Engineer: The target is the chloroplast 30S ribosomal protein S16 from Pentapetalae, and the binder is a nanobody.

Target sequence: MVKLRLKRCGRKQRAVYRIVAIDVRSRREGRDLCKVGFYDPLKNQTYLNVPAILYFLEKGAQPTETVYDILKRAEFFKEFRLNQTKLN

Starting nanobody: DVQLQESGGGLVQAGGSLRLSCAASGSISDFDYLGWWRQAPGKEREFVARILSGGNIALADSVKGRFTISIDSAENTLALQMNRLKPEDTAVYYCFALNRRPYWGQGTQVTVSS

Folding the sequences together gives this model.
Amino acid sequence: MVKLRLKRCGRKQRAVYRIVAIDVRSRREGRDLCKVGFYDPLKNQTYLNVPAILYFLEKGAQPTETVYDILKRAEFFKEFRLNQTKLN
Amino acid sequence: DVQLQESGGGLVQAGGSLRLSCAASGSISDFDYLGWWRQAPGKEREFVARILSGGNIALADSVKGRFTISIDSAENTLALQMNRLKPEDTAVYYCFALNRRPYWGQGTQVTVSS
């Protein structure tokens, strides 16, 4: 089963997040299949690789509730043609 | 809580047509991603078609030109029109809807005889 989830990165006290596709059944326990985006909560910035996210959704990947909220706020399901989206 | 119910499956000869419908207990326009998946015996569930709330449609390569996905907001249904059916289209077809949570229907059997 593949999930789209956040992976915490960045420096101590300045966390940023990668949005990753991950196969939770992999022998390499939580090995990332692909980075499909980036979320910086401090700057309220979101970057989405729209074609990659669509590819994984069509392979049955399920976004976590947090990833879904990011996609929804970025209007991913309405204006997915853009590869990069910023939030105010 | 949302419930999805498929209908329209059955037995059809190769070259024939079927129309599947998926009724939702809530408003179907509230979903961001609506689609159809299928699972043949002994195989993994595979993507068939989807429509996004913005209107963008995608179909699997194996069904392009033969299948059409649509939403009937007045009837509150998601539809899959299947034409020129082949035996390899034989599977259980599942309705899928995504908002904050994923929802799956129970599935409807489609059998295409040669």
């Amino acid at each position: 089963m593949v999930k789209l989830r956040l992976k915490r990165c960045g420096r101590k006290q300045r966390a940023v997040y990668r949005i990753v596709a991950i196969d939770v059944r992999s022998r390499r326990e939580g090995r990332d299949l692909c980075k499909v985006g980036f979320y910086d909560p401090l700057k309220n910035q979101t970057y989405l690789n729209v074609p990659a996210i669509l590819y994984f959704l069509e392979k049955g990947a399920q976004p976590t509730e947090t990833v879904y909220d990011i996609l929804k706020r970025a209007e991913f399901f309405k204006e997915f043609r853009l590869n990069q989206t910023k939030l105010n | 809580d949302v419930q999805l119910q498929e209908s329209g499956g059955g037995l059809v000869q190769a070259g024939g047509s079927l129309r599947l419908s998926c009724a939702a207990s809530g408003s179907i326009s509230d979903f961001d991603y609506l689609g159809w998946w299928r699972q043949a015996p002994g195989k993994e569930r595979e993507f068939v078609a989807r429509i996004l709330s913005g209107g963008n449609i995608a179909l699997a390569d194996s069904v392009k030109g033969r299948f059409t996905i649509s939403i009937d907001s007045a009837e509150n249904t998601l539809a899959l029109q299947m034409n020129r059916l082949k035996p390899e289209d034989t599977a259980v077809y599942y309705c899928f809807a995504l908002n904050r949570r994923p929802y799956w229907g129970q599935g409807t059997q489609v059998t295409v005889s040669s």

Where is the site?

Analyst: It is a largely helical surface where the target's Leu54, Leu57, Tyr68, Phe77 and Phe80 offer hydrophobic contact, alongside charged Glu58, Glu65, Asp69 and Lys72. The nanobody meets it with its CDR loops and part of its framework. Numbering runs sequentially along each chain, with no antibody scheme. All the structures and binding effects here come from computation, not measurement.

Engineer: Each mutant is built on the best design so far, the baseline, and compared with it. What does changing arginine 100 to serine in CDR3 do?

Analyst: Predicted affinity stays about the same, so the change is not kept. Arg100 forms salt bridges with the target's Glu65 and Asp69 and rests against its Tyr68. Serine retains only the Tyr68 contact, which suggests that those charge pairs add little overall.

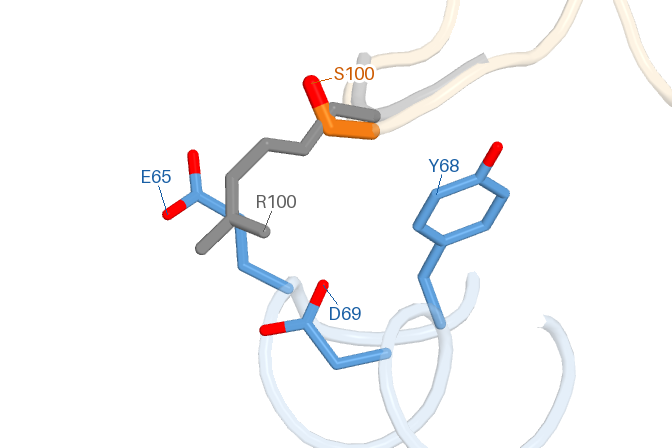
Arginine 100 to serine, with the old side chain gray, the new one orange, and the target's Glu65, Tyr68 and Asp69 blue. Here and below, any dashes link polar atoms that lie close in one sampled model; the discussion ignores those that don't recur across predictions.

Engineer: What about tyrosine 33 to arginine, in CDR1?

Analyst: That mutant is a poorer predicted binder. Tyr33 only grazes the target's Leu57, Glu58 and Phe77. Arginine lies against Leu57 and hydrogen bonds to the backbone of Leu57 and Ala61. Elsewhere, the binder's Glu44 gains a salt bridge to target Arg25, while its Trp37 loses contact with target Glu58 and Lys59. The new bonds may not repay the cost of putting a charge beside hydrophobic residues.

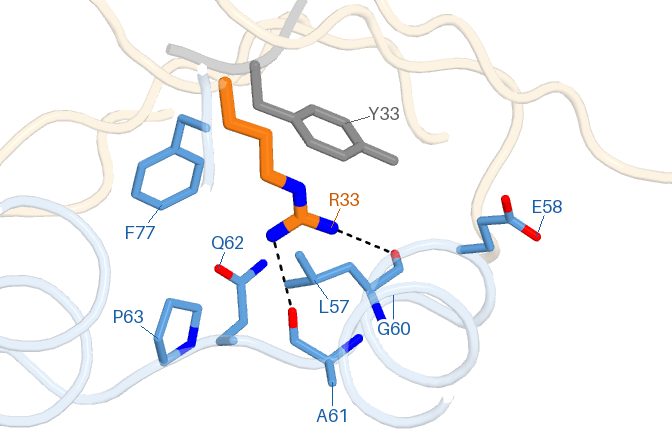
Tyrosine 33 to arginine, among target residues including Leu57, Glu58, Ala61 and Phe77.

Engineer: And leucine 98 to tyrosine, in CDR3?

Analyst: Predicted affinity decreases, so leucine stays. Leu98 touches the target's Pro63, Tyr68 and Phe77. Tyrosine keeps Pro63 and Tyr68 but loses Phe77, although the binder's Asn99 gains a hydrogen bond to Tyr68. A long, flat ring may fit here less well than a compact, branched side chain.

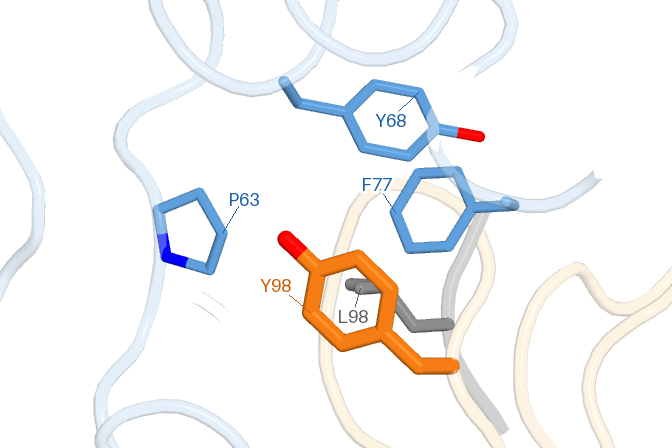
Leucine 98 to tyrosine, with the target's Pro63, Tyr68 and Phe77.

Engineer: How does tyrosine 33 to phenylalanine fare?

Analyst: It gives a better predicted binder, which becomes the baseline. Where tyrosine made glancing contact, phenylalanine settles against the target's Leu57 and Phe77, though the binder's Leu98 loses touch with Phe77. The change removes only a hydroxyl. Together with the arginine result, that suggests this patch prefers a wholly nonpolar partner.

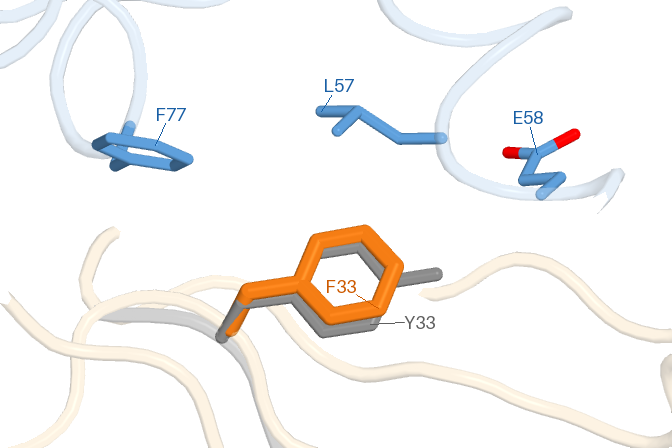
Tyrosine 33 to phenylalanine, beside the target's Leu57, Glu58 and Phe77.

Engineer: In CDR2, what comes of glycine 54 to tyrosine?

Analyst: Predicted affinity decreases. The backbone of Gly54 hydrogen bonds to the backbone of target Phe77. Tyrosine gives up that bond and leans on target Lys78. The binder's Leu52 and Asn56 also lose target Phe80, and its Asp32 no longer nestles against Tyr68. The added bulk seems to disturb how the neighbouring residues sit.

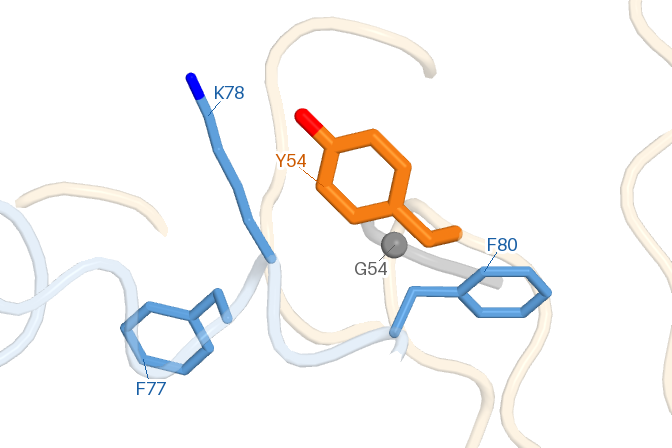
Glycine 54 to tyrosine, near the target's Phe77, Lys78 and Phe80.

Engineer: And arginine 50 to asparagine, in the same CDR?

Analyst: This is a much poorer predicted binder. Arg50 forms a salt bridge with the target's Glu58, whereas the shorter, neutral asparagine offers it only a hydrogen bond. The binder's Ser53 gains a hydrogen bond to the backbone of target Phe77, but that apparently cannot replace arginine's charge and reach.

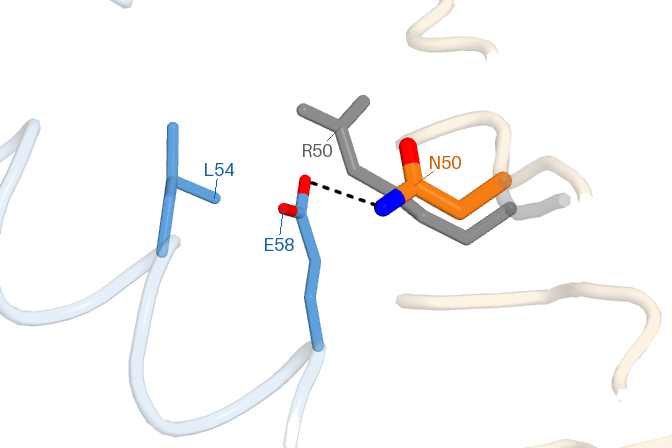
Arginine 50 to asparagine, with the target's Leu54 and Glu58.

Engineer: What happens with arginine 101 to tyrosine, in CDR3?

Analyst: Predicted affinity is essentially unchanged, and the baseline stands. Arg101 just brushes the target's Glu65, while tyrosine lies against it and forms a hydrogen bond. The contacts don't explain why this closer engagement brings no gain.

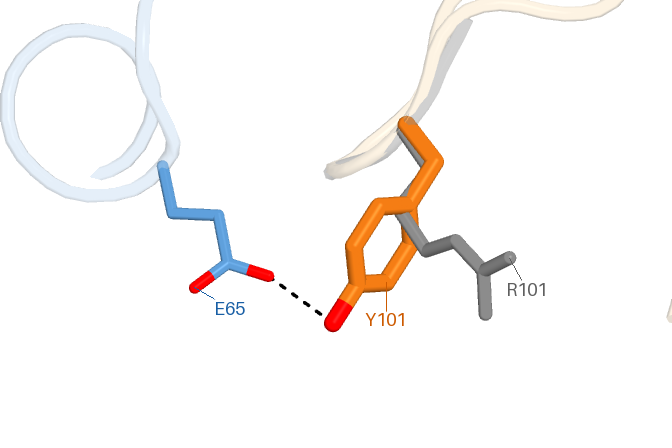
Arginine 101 to tyrosine, beside the target's Glu65.

Engineer: How about glycine 54 to valine?

Analyst: The mutant is a poorer predicted binder. Glycine's backbone bond to target Phe77 disappears, valine finds no lasting contact of its own, and the binder's Leu52 comes away from Phe77. Even a modest side chain seems hard to accommodate here.

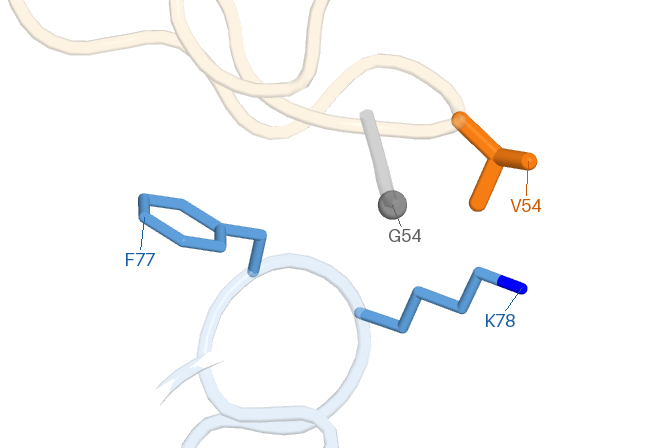
Glycine 54 to valine, near the target's Phe77 and Lys78.

Engineer: What does leucine 52 to tyrosine do in CDR2?

Analyst: Predicted affinity decreases sharply. Leu52 sits against the rings of the target's Phe77 and Phe80. With tyrosine, the nanobody cannot be placed reliably on the target, so there are no new contacts to interpret. A larger side chain with a polar tip may crowd this hydrophobic spot.

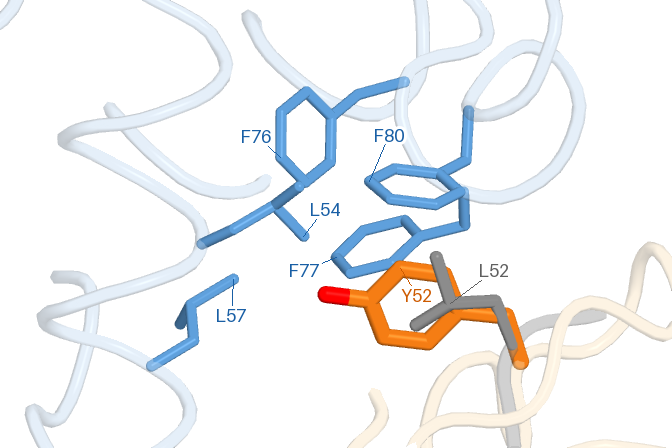
Leucine 52 to tyrosine, among target residues including Leu54, Phe77 and Phe80.

Engineer: And aspartate 32 to serine, in CDR1?

Analyst: Predicted affinity increases, and Ser32 joins Phe33 in the baseline. Asp32 has a salt bridge to target Lys72, a hydrogen bond to Tyr68, and close contact with both and with Phe77. Serine hydrogen bonds to Tyr68 and Lys72 and still touches both rings. A small neutral group plausibly satisfies the same partners without the cost of stripping water from a carboxylate.

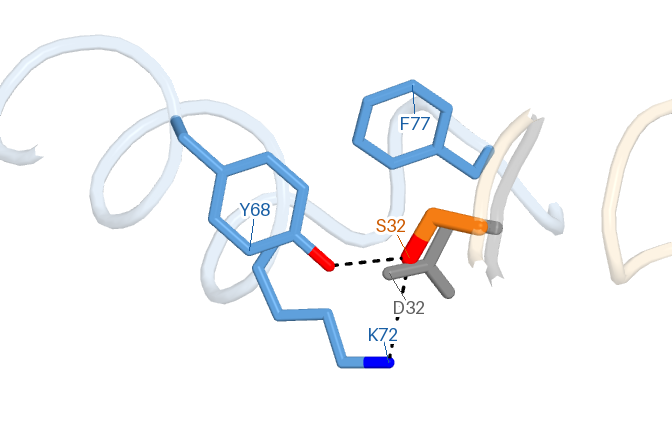
Aspartate 32 to serine, with the target's Tyr68, Lys72 and Phe77.

Engineer: From there, what about serine 32 to tyrosine?

Analyst: That makes a far poorer predicted binder, so serine stays. In place of serine's hydrogen-bonded fit against target Tyr68 and Lys72, no dependable binding arrangement emerges. There is probably too little room for a ring.

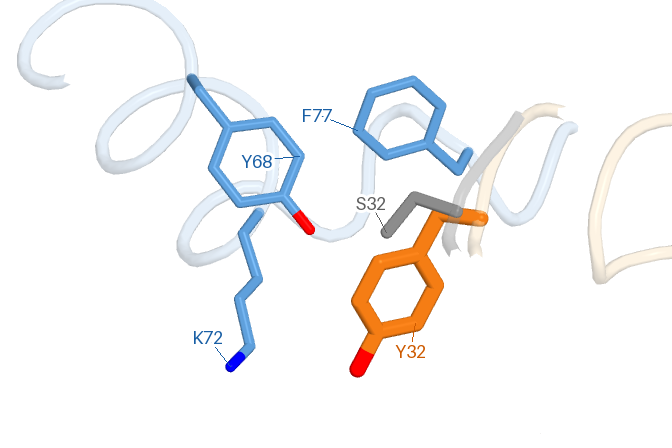
Serine 32 to tyrosine, with the target's Tyr68, Lys72 and Phe77.

Engineer: What is the effect of asparagine 56 to lysine, in CDR2?

Analyst: Predicted affinity holds roughly level, and Asn56 remains. Either side chain rests on the target's Phe80, so this contact appears to tolerate extra length and a positive charge without profiting from them.

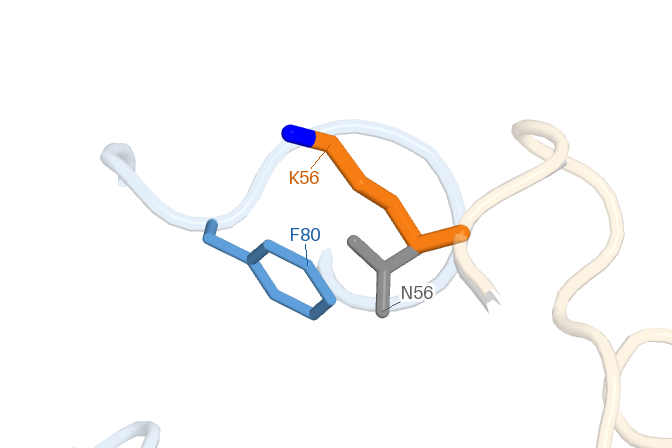
Asparagine 56 to lysine, beside the target's Phe80.

Engineer: How does arginine 50 to tryptophan compare with the baseline?

Analyst: It is a poorer predicted binder. The salt bridge to target Glu58 gives way to a hydrogen bond, and the indole lies against Leu54 and Glu58. That added surface may partly offset the missing charge, since the setback is milder than with asparagine.

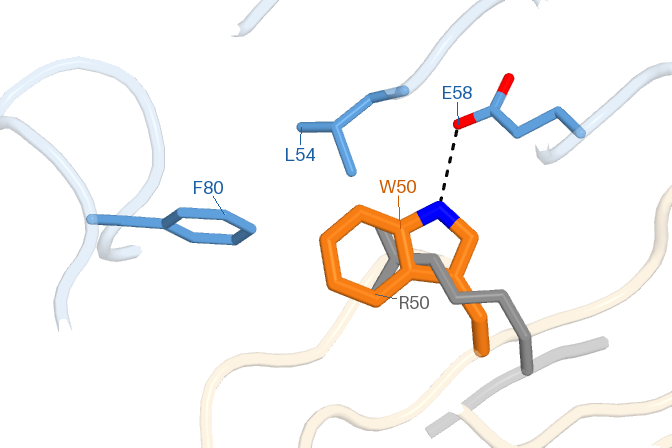
Arginine 50 to tryptophan, near the target's Leu54, Glu58 and Phe80.

Engineer: And arginine 50 to histidine?

Analyst: Predicted affinity decreases greatly. Histidine still touches target Glu58, but the salt bridge is gone. Being shorter and mostly uncharged at neutral pH, it is probably a weak partner for the carboxylate.

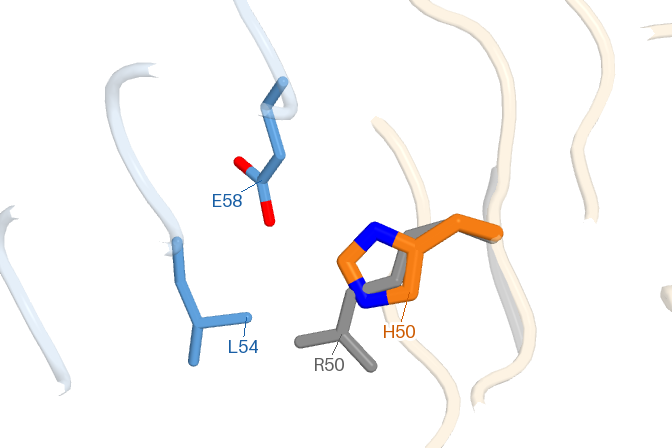
Arginine 50 to histidine, with the target's Leu54 and Glu58.

Engineer: What about arginine 50 to methionine?

Analyst: The result is a much poorer predicted binder, with no trustworthy position on the target. Methionine is long and flexible like arginine but lacks the charged tip that pairs with target Glu58, so length alone appears insufficient.

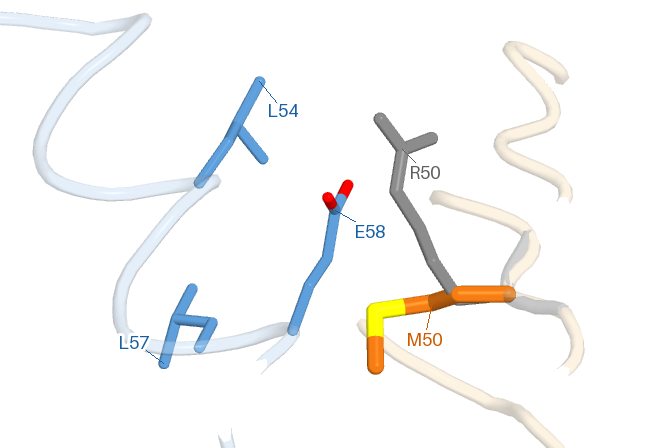
Arginine 50 to methionine, overlaid on the earlier design's pose, with the target's Leu54, Leu57 and Glu58.

Engineer: How does glycine 54 to asparagine turn out?

Analyst: Predicted affinity decreases. Asparagine preserves glycine's backbone bond to target Phe77, touches Phe77 and Lys78, and hydrogen bonds to the Lys78 backbone. The binder's Ser53 also bonds to the Phe77 backbone, but its Leu52 loses contact with that residue. Keeping the backbone bond is therefore not enough. Tyrosine, valine and asparagine each cost Leu52 an aromatic contact, which may be their shared problem.

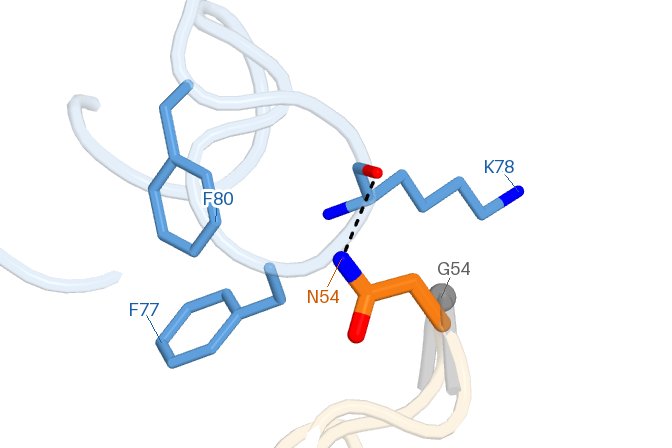
Glycine 54 to asparagine, near the target's Phe77, Lys78 and Phe80.

Engineer: And arginine 50 to isoleucine?

Analyst: Predicted affinity decreases steeply. Isoleucine cannot reproduce the salt bridge to target Glu58, and the mutant's placement is too uncertain to describe. As with the other replacements here, losing the positive charge is the likely cause.

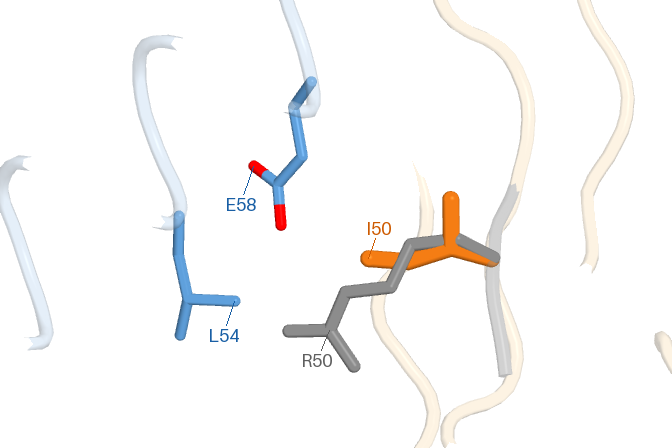
Arginine 50 to isoleucine, overlaid on the earlier design's pose, with the target's Leu54 and Glu58.

Engineer: Which design comes out best overall?

Analyst: The one carrying tyrosine 33 to phenylalanine and aspartate 32 to serine. It is a far better predicted binder than the starting nanobody, though confidence in its modelled interface is only moderate.

Final sequence: DVQLQESGGGLVQAGGSLRLSCAASGSISDFSFLGWWRQAPGKEREFVARILSGGNIALADSVKGRFTISIDSAENTLALQMNRLKPEDTAVYYCFALNRRPYWGQGTQVTVSS

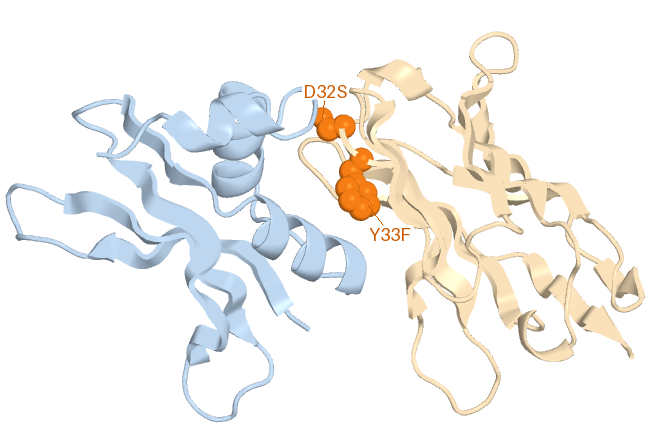
The whole final complex, with the target pale blue, the binder pale orange, and the changed side chains, Ser32 and Phe33, as orange spheres.

Engineer: So what does this target want from a binder?

Analyst: The predictions favor well-fitted hydrophobic contacts beside a key charge pair. On the binder, that means arginine at 50 for target Glu58, a nonpolar ring at 33 for Leu57 and Phe77, leucine at 52 for Leu54, Phe77 and Phe80, and leucine at 98 for Pro63 and Tyr68. They also favor a small, neutral hydrogen bonder at 32, facing Tyr68 and Lys72, and glycine at 54 against the Phe77 backbone.

Binder positions 56, 100 and 101 each tolerate the change tried, even though both arginines form salt bridges in the final model. The binder's Trp37, Phe47 and Pro102 also touch the target, but their importance is untested.

The predictions disfavor removing the charge at 50, adding a side chain at 54, placing a polar or charged tip at 33, and putting tyrosine at 32, 52 or 98. Extra hydrogen bonds alone are a poor guide here, since several mutants gain them while predicted affinity decreases.